# Side-chain changes in a nanobody against a bacterial DUF3842 family protein

The target is a bacterial DUF3842 family protein, possibly a single domain of it: MRIAVIDAQGGGLGKVIVERIKQRMPQAEILGLGTNVIATNAMLKAGADRAATGENAIVFNIRNVDVIIGGIGIIAANGMMGEITPKIAEAVSSSEAVKVLIPIGKCNIIIPGSENYTTNELIDKAIWHITQCLPE

The starting nanobody, numbered sequentially along its chain, is: QVQLVEYGGGSVQAGGYLRLSCVASGSSVSSLNMGWYRQAPGKERELVASIFRAGSTQYADSVKGRFTISRDNAKNTVYLQMNSLKPEDTAVYYCAAKDPYPGAPSYWGQGTQVTVSS

The predicted pose of the binder on its target:
């Protein structure tokens, strides 16, 4: 399974996502895709198999993945303090990959019910959904 | 709704080869995550090889370099090419499929026997 992890800003969410995928799905190929080098390096240090930075790198590398995972802001035009360009948001939302989006209460987006869980619980639920992509 | 039928099982000597086919109906193989599983006598069913909707593949360590999973969308068929067969590969082989969304049902074939004699 090829998984794209997309993050921005400091890369803190992307780092945790990569760590949890490595623990639960050690055979998965992880692409760490950052809008900036800080986010990219955080994911690379966390164990991403390959990593790349920038709008064109993100748009290019998500063409051939099974799953895209990140904060809900990665589908929001100008999300994450403007680091998610409209082109990134369009490419992610239009991808045929399964989008597993973590609702962490950012970007003026309210997802009712998400407030009942911690960020770590939401990340663990996201990883569990990825593990459910095969029979059994 | 989705139906899977396995073909190509049989008996071979160690070092031989077989090609299993899984013909799908009710959905396109290009829209599913698919895999080959096997169950040996007295053992739990194990995943052997997977092909994901986007075309990436994964293999159990015990079969890497010997088995190849592939997909033919025009025939709506998934294959397992099994080379350099060993007696340890003796099992019932199952084709399985799932839509990649949460709560989607799993679909299973009836299985095909593969027997590898020394």
């Amino acid at each position: 399974m090829r998984i794209a992890v997309i993050d921005a800003q400091g890369g803190g969410l992307g780092k945790v996502i990569v760590e949890r995928i490595k623990q639960r799905m050690p055979q998965a190929e992880i692409l760490g895709l950052g809008t900036n080098v800080i986010a990219t390096n955080a994911m690379l240090k966390a164990g991403a198999d390959r990593a790349a930075t920038g709008e064109n790198a993100i748009v290019f590398n998500i063409r051939n993945v099974d799953v895209i995972i990140g904060g809900i802001g990665i589908i929001a035009a100008n999300g994450m303090m403007g680091e998610i360009t409209p082109k990134i948001a369009e490419a992610v939302s239009s991808s045929e990959a399964v989008k597993v989006l973590i609702p962490i209460g950012k970007c003026n987006i309210i997802i009712p019910g998400s407030e009942n869980y911690t960020t770590n619980e939401l990340i663990d639920k996201a990883i569990w959904h990825i593990t459910q992509c095969l029979p059994e | 709704q989705v139906q899977l039928v396995e073909y190509g099982g049989g008996s071979v000597q160690a070092g031989g080869y077989l090609r299993l086919s899984c013909v799908a109906s009710g959905s396109s193989v290009s829209s599913l995550n698919m895999g080959w599983y096997r169950q040996a006598p007295g053992k739990e069913r194990e995943l052997v090889a997977s092909i994901f909707r986007a075309g990436s593949t994964q293999y159990a360590d015990s079969v890497k370099g010997r088995f190849t999973i592939s997909r033919d969308n025009a025939k709506n068929t998934v294959y397992l090419q099994m080379n350099s067969l060993k007696p340890e590969d003796t099992a019932v082989y199952y084709c399985a499929a799932k839509d990649p969304y949460p709560g989607a049902p799993s679909y299973w074939g009836q299985g095909t026997q593969v027997t590898v004699s020394s």

None of these binders has been made or tested, and all structures and binding effects are computed predictions.

## S56D and P100A

The starting design is the first template. Its S56, in CDR2, hydrogen-bonds to target D66, while P100, in CDR3, rests against target V98. With both changed, the variant ranks far lower and has no reliable pose. Repulsion between the new aspartate and target D66 is plausible, though losing the proline may also matter.

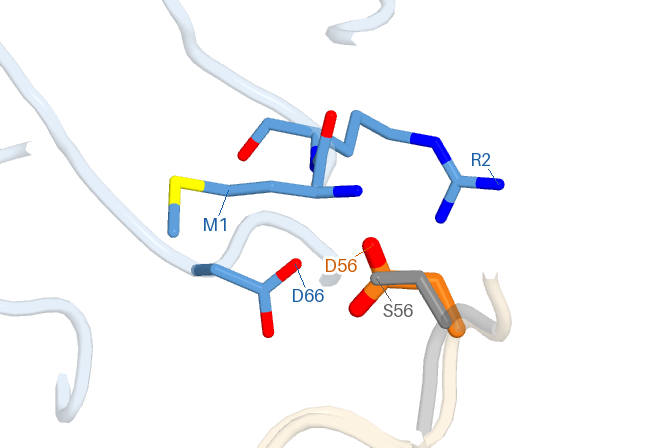
S56D is laid onto the template's pose near target M1, R2 and D66, with the old side chain gray, the new one orange and target residues blue. In every panel, a dashed line is a polar contact in that particular model; some don't hold up in repeat predictions, and the text doesn't count them.

## S50M and A97Y

S50 in CDR2 only grazes target L134, as A97 in CDR3 does target P135. Enlarging both gives a variant that ranks far lower. Its placement is uncertain, but the new side chains may need more room than these sites offer.

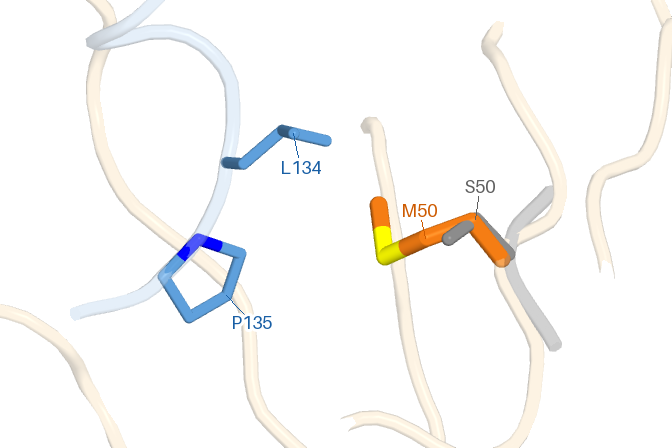
S50M is shown with target L134 and P135.

## S50T and S56A

This variant adds a methyl group at position 50, beside target L134, and removes the S56 hydroxyl that bonds to target D66. It ranks lower, again without a dependable pose. Either the added branch or the missing polar group could be responsible.

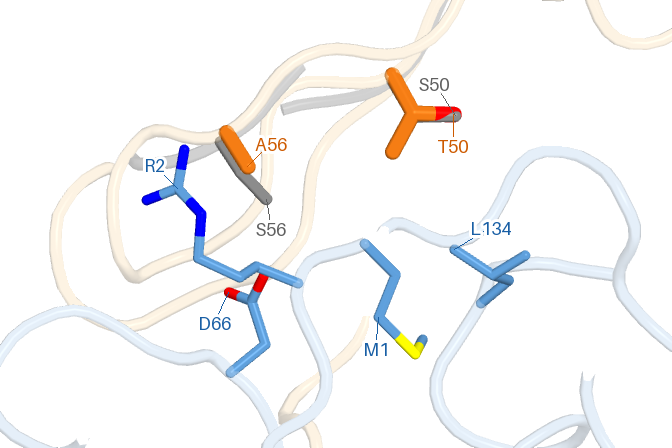
S56A and S50T appear with target M1, R2, D66 and L134.

## G55S and K98G

G55 in CDR2 lightly touches target D66. K98 in CDR3 hydrogen-bonds to the backbone of target Q132 and lies against L134 and P135. The variant ranks far lower and cannot be placed with confidence. Glycine offers neither lysine's amine nor its hydrocarbon stem, a likely cost, although G55S may contribute.

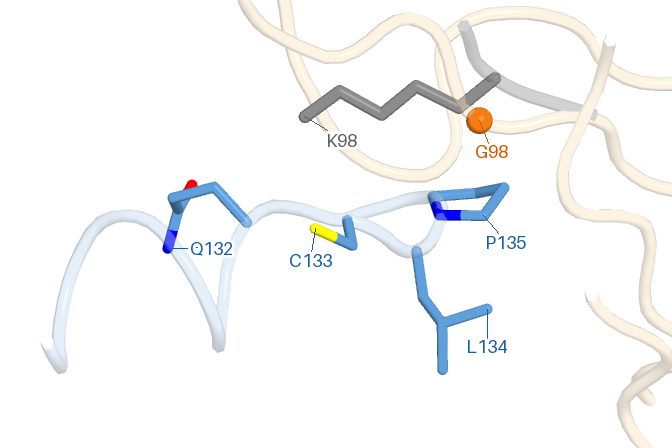
K98G is overlaid on the template's pose beside target Q132, C133, L134 and P135.

## F52E and R53F

In CDR2, F52 contacts target M1, D66 and L134, and R53 hydrogen-bonds to the backbone of target E96. Replacing them yields a far lower rank and no trustworthy pose. The changes put an acid near target D66 and remove a positive charge near E96, both probably unsuited to this acidic patch.

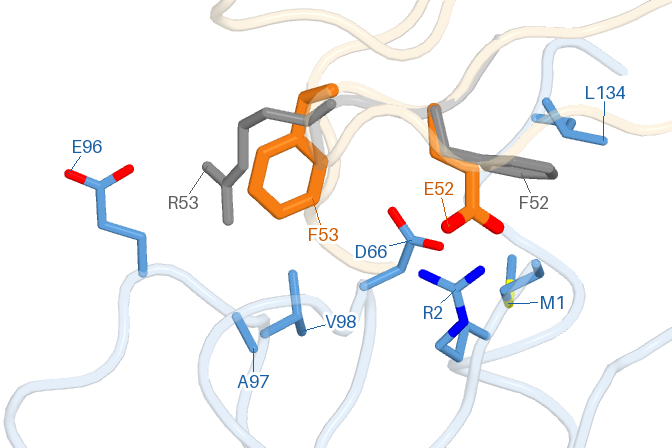
R53F and F52E are laid onto the template's pose near target M1, D66, E96 and L134.

## S50D and A54G

S50 sits at the edge of target L134, while A54 in CDR2 rests on target D66 and bonds to it through the backbone. This variant ranks far lower, with its binding mode unresolved. Aspartate may be poorly accommodated beside leucine, and glycine may loosen the loop.

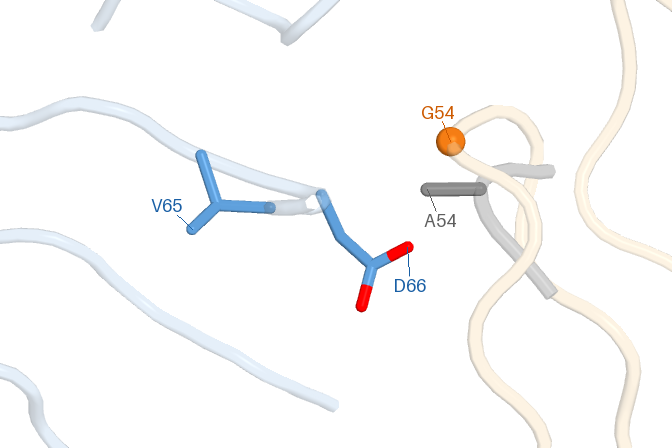
A54G is shown beside target V65 and D66.

## A54W and P102Y

Aromatic rings replace A54, which lies against target D66, and the CDR3 residue P102, which contacts target H129. The result ranks far lower. No convincing pose emerges, so crowding by the tryptophan is only a possibility, as is a reshaped CDR3.

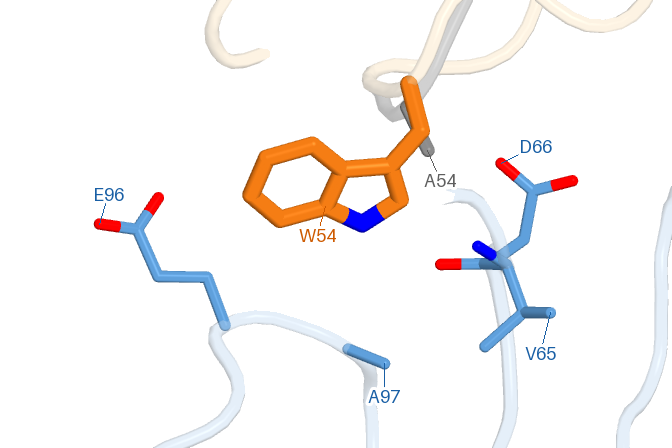
A54W appears with target V65, D66, E96 and A97.

## S28T and A54S

S28 in CDR1 has no lasting contact with the target, whereas A54 has its backbone bond and close fit to target D66. The variant ranks far higher and becomes the template.

S54 keeps the backbone bond, hydrogen-bonds further to target D66, and gains a backbone bond to N64 and contact with N64 and V65. Nearby, binder R53 gains a backbone bond to target D66, and binder S56 trades that partner for target M1, touching it and bonding to its backbone. A small hydroxyl-bearing side chain seems to settle CDR2 against this target loop. T28 still makes no steady contact, so A54S is the likelier cause, though it is not tested alone.

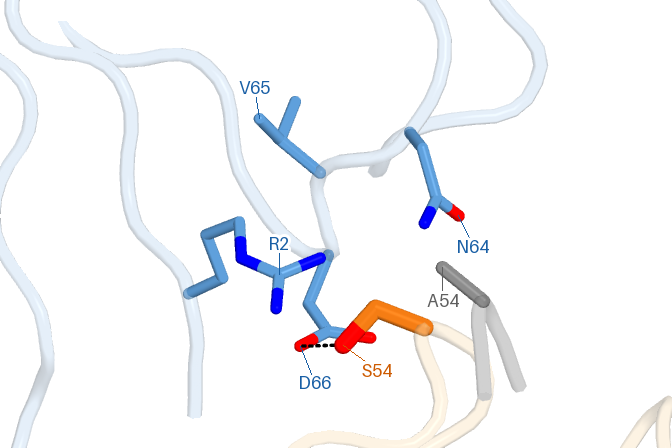
A54S is shown with target R2, N64, V65 and D66.

## S56D and Q58L

In the new template, S56 and its CDR2 neighbor Q58 both hydrogen-bond to the backbone of target M1, and Q58 also contacts target Q27. Changing the pair sends the rank far lower and leaves no reliable pose. Neither replacement has a side chain that normally donates hydrogen bonds, and the aspartate again lies near target D66.

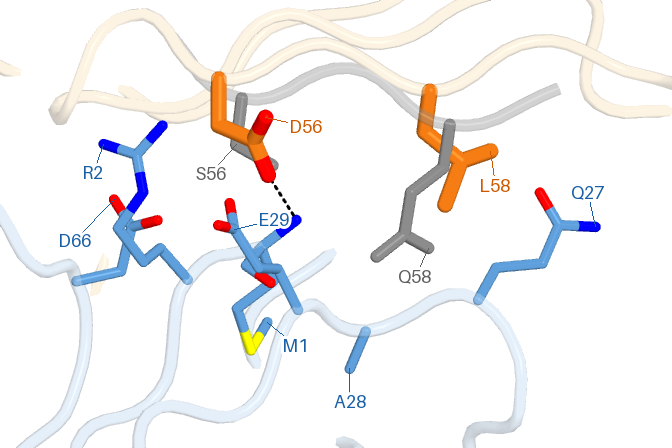
S56D and Q58L appear with target M1, R2, Q27 and D66.

## R53N and A96I

R53 bonds through its backbone to target D66 and also to the backbone of E96, while binder A96 in CDR3 sits against target P135. The variant ranks far lower, and its pose is uncertain. Asparagine lacks arginine's reach and charge, and isoleucine may crowd the target proline.

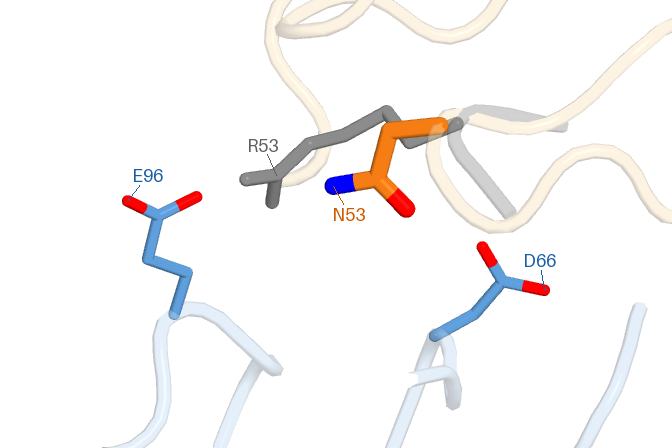
R53N is shown beside target D66 and E96.

## Q58L and P102K

Q58, which touches target Q27 and bonds to the M1 backbone, changes along with P102, which rests on target H129. This combination ranks lower. L58 retains the Q27 contact but loses the hydrogen bond, and K102 finds no steady partner. Binder S50 also loses contact with target L134, while binder Y101 gains a bond to the target E96 backbone. The lost interactions probably outweigh that gain.

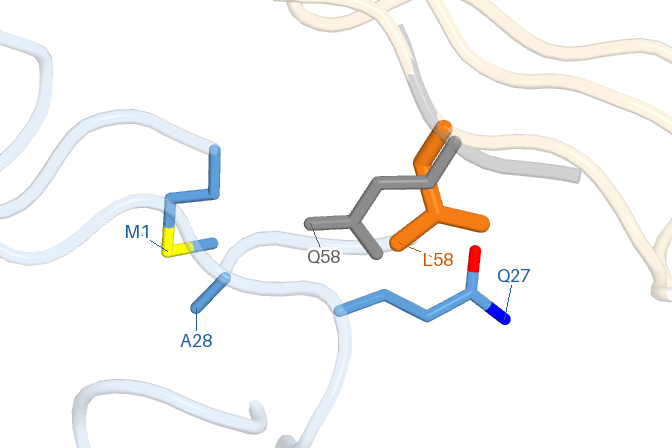
Q58L appears with target M1, Q27 and A28.

## D99S and Y101G

Both changes lie in CDR3, where D99 has no persistent target contact and Y101 leans on target V98. The variant ranks higher and is the next template.

S99 remains unengaged, G101 only brushes target V98, and binder P100 and P102 lose their contacts with target V98 and H129. The contacts therefore do not explain the gain. Removing a negative charge or freeing the loop might help.

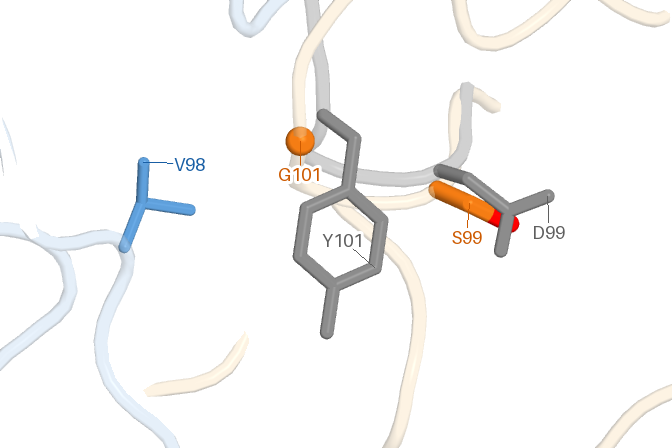
Y101G and D99S are shown with target V98.

## R53K and Y59V

In this template R53 lies against target E96, forms a salt bridge with it and bonds through its backbone to target D66. Y59 in CDR2 has a backbone bond to target Q27. The variant ranks lower. K53 preserves the salt bridge but not arginine's other contacts, while V59 keeps its backbone bond. Charge alone thus seems insufficient at position 53, although valine may carry its own cost.

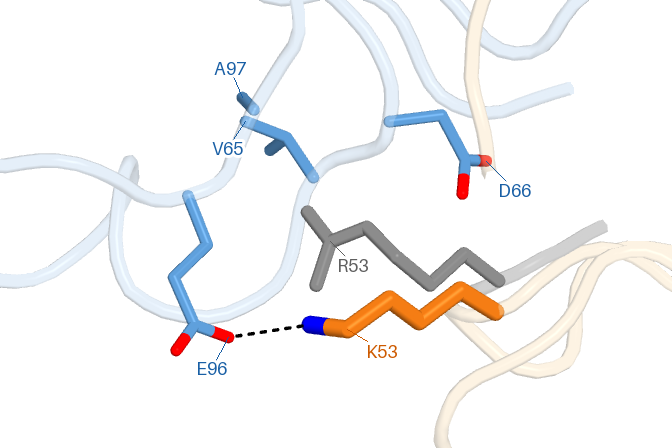
R53K appears with target V65, D66, E96 and A97.

## R53Y and Y59V

Tyrosine now replaces the arginine that engages target D66 and E96, again with valine replacing Y59 beside target Q27. Here the rank is far lower. Y53 bonds only to the target E96 backbone, and V59 scarcely reaches Q27. Binder S54 loses target N64 and binder S50 loses target L134, although binder S56 regains its bond to target D66. Since Y59V is shared with the previous variant, the larger drop points to tyrosine suiting position 53 less than lysine, probably because it cannot form the salt bridge.

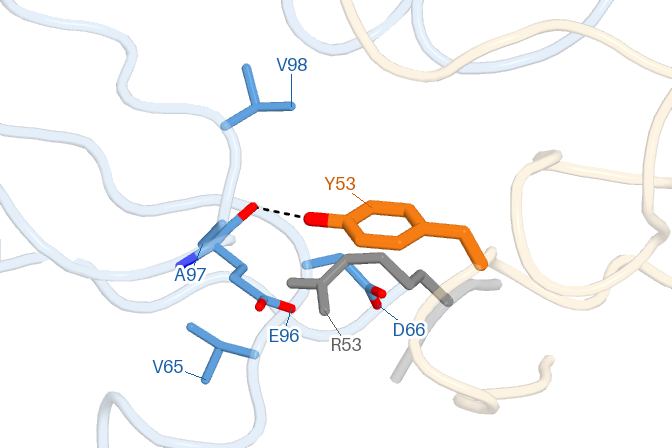
R53Y is shown with target D66, E96, A97 and V98.

## R53W and Q58L

These changes replace the salt-bridge partner of target E96 and the glutamine bonded to the target M1 backbone. The variant ranks far lower, and its pose shifts. W53 touches target E96 and hydrogen-bonds to D66, while L58 keeps only target Q27. Binder N33 in CDR1 and Y37 in the framework lose their bonds to the backbone of target C133 and P135. Binder L47 and F52 now meet target P135, and P102 meets Q132, but these contacts apparently cannot make up for the polar ones lost.

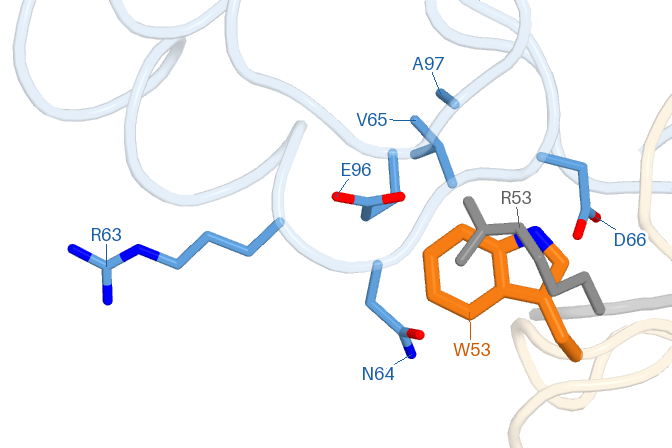
R53W appears with target N64, V65, D66 and E96.

## A96N and G101Y

Binder A96 rests on target P135, and G101, which skims target V98, reverts to tyrosine. The pair ranks lower. N96 makes no steady contact, and Y101 only grazes target V98 and C133. Binder L47 and F52 gain target P135 and P102 gains C133, but Y37 loses its bond to P135, and S50 and K98 lose L134. A larger residue at binder position 96 may unseat the target's tail, although the restored tyrosine could share the blame.

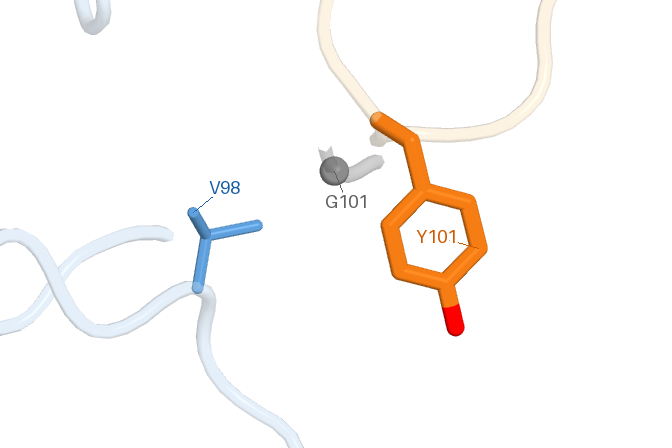
G101Y is shown beside target V98.

## S50K and Y59W

S50 lies against target L134, and Y59 has its backbone bond to target Q27. With both enlarged, the variant ranks far lower. W59 keeps that bond, and K50 bonds to the target P135 backbone in place of contacting L134. Binder Q58 loses its bond to target M1, while binder A96 and framework W108 lose contact with target P135. The long lysine may displace the tail, though the tryptophan's effect cannot be separated.

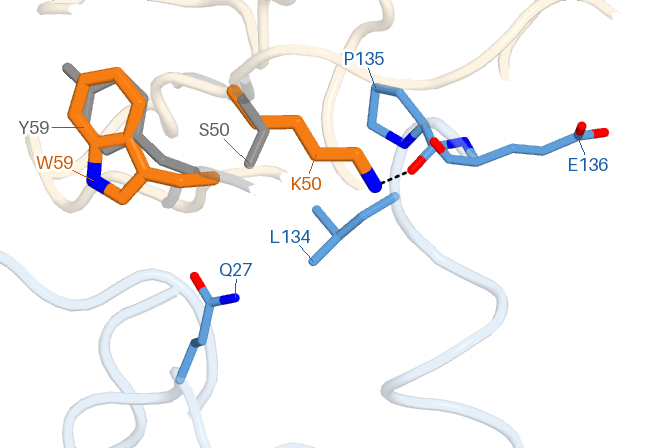
S50K and Y59W appear with target Q27, L134, P135 and E136.

## S28T, A54S, D99S and Y101G together

The best design carries these four changes, ranks far higher than the start and has a confidently predicted interface.

Its sequence is: QVQLVEYGGGSVQAGGYLRLSCVASGSTVSSLNMGWYRQAPGKERELVASIFRSGSTQYADSVKGRFTISRDNAKNTVYLQMNSLKPEDTAVYYCAAKSPGPGAPSYWGQGTQVTVSS

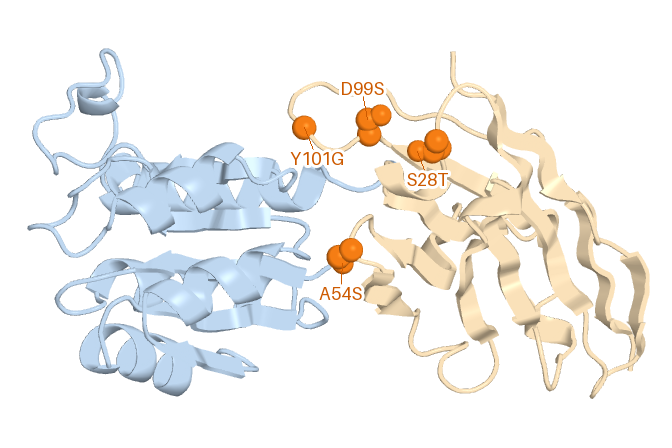
The final complex shows the target in pale blue, the binder in pale orange and the side chains that differ from the start as orange spheres.

The predictions favor a binder that holds two regions of this target. At the first, CDR2 meets target M1, Q27, N64 to D66 and E96. The preferred binder residues are a small hydroxyl-bearing serine at 54, arginine at 53 for its charge and reach, and hydrogen-bond donors S56 and Q58 facing the target M1 backbone. Binder Y59 adds a backbone bond to target Q27, and the nonpolar ring of F52 spans target M1, D66 and L134.

The second region is the target's tail, Q132 to E136. Binder N33, Y37 and K98 hydrogen-bond to its backbone, while small residues at 50, 96 and 106 and the ring of W108 fit around it. The CDR3 contacts with target V98 and H129 appear dispensable.

Because every change comes paired with another, the cautions are inferences. The predictions disfavor acids at binder positions 52 and 56, aromatic or shorter replacements for R53, glycine or tryptophan at 54, leucine at 58, loss of the K98 side chain, and anything larger than serine at 50 or alanine at 96.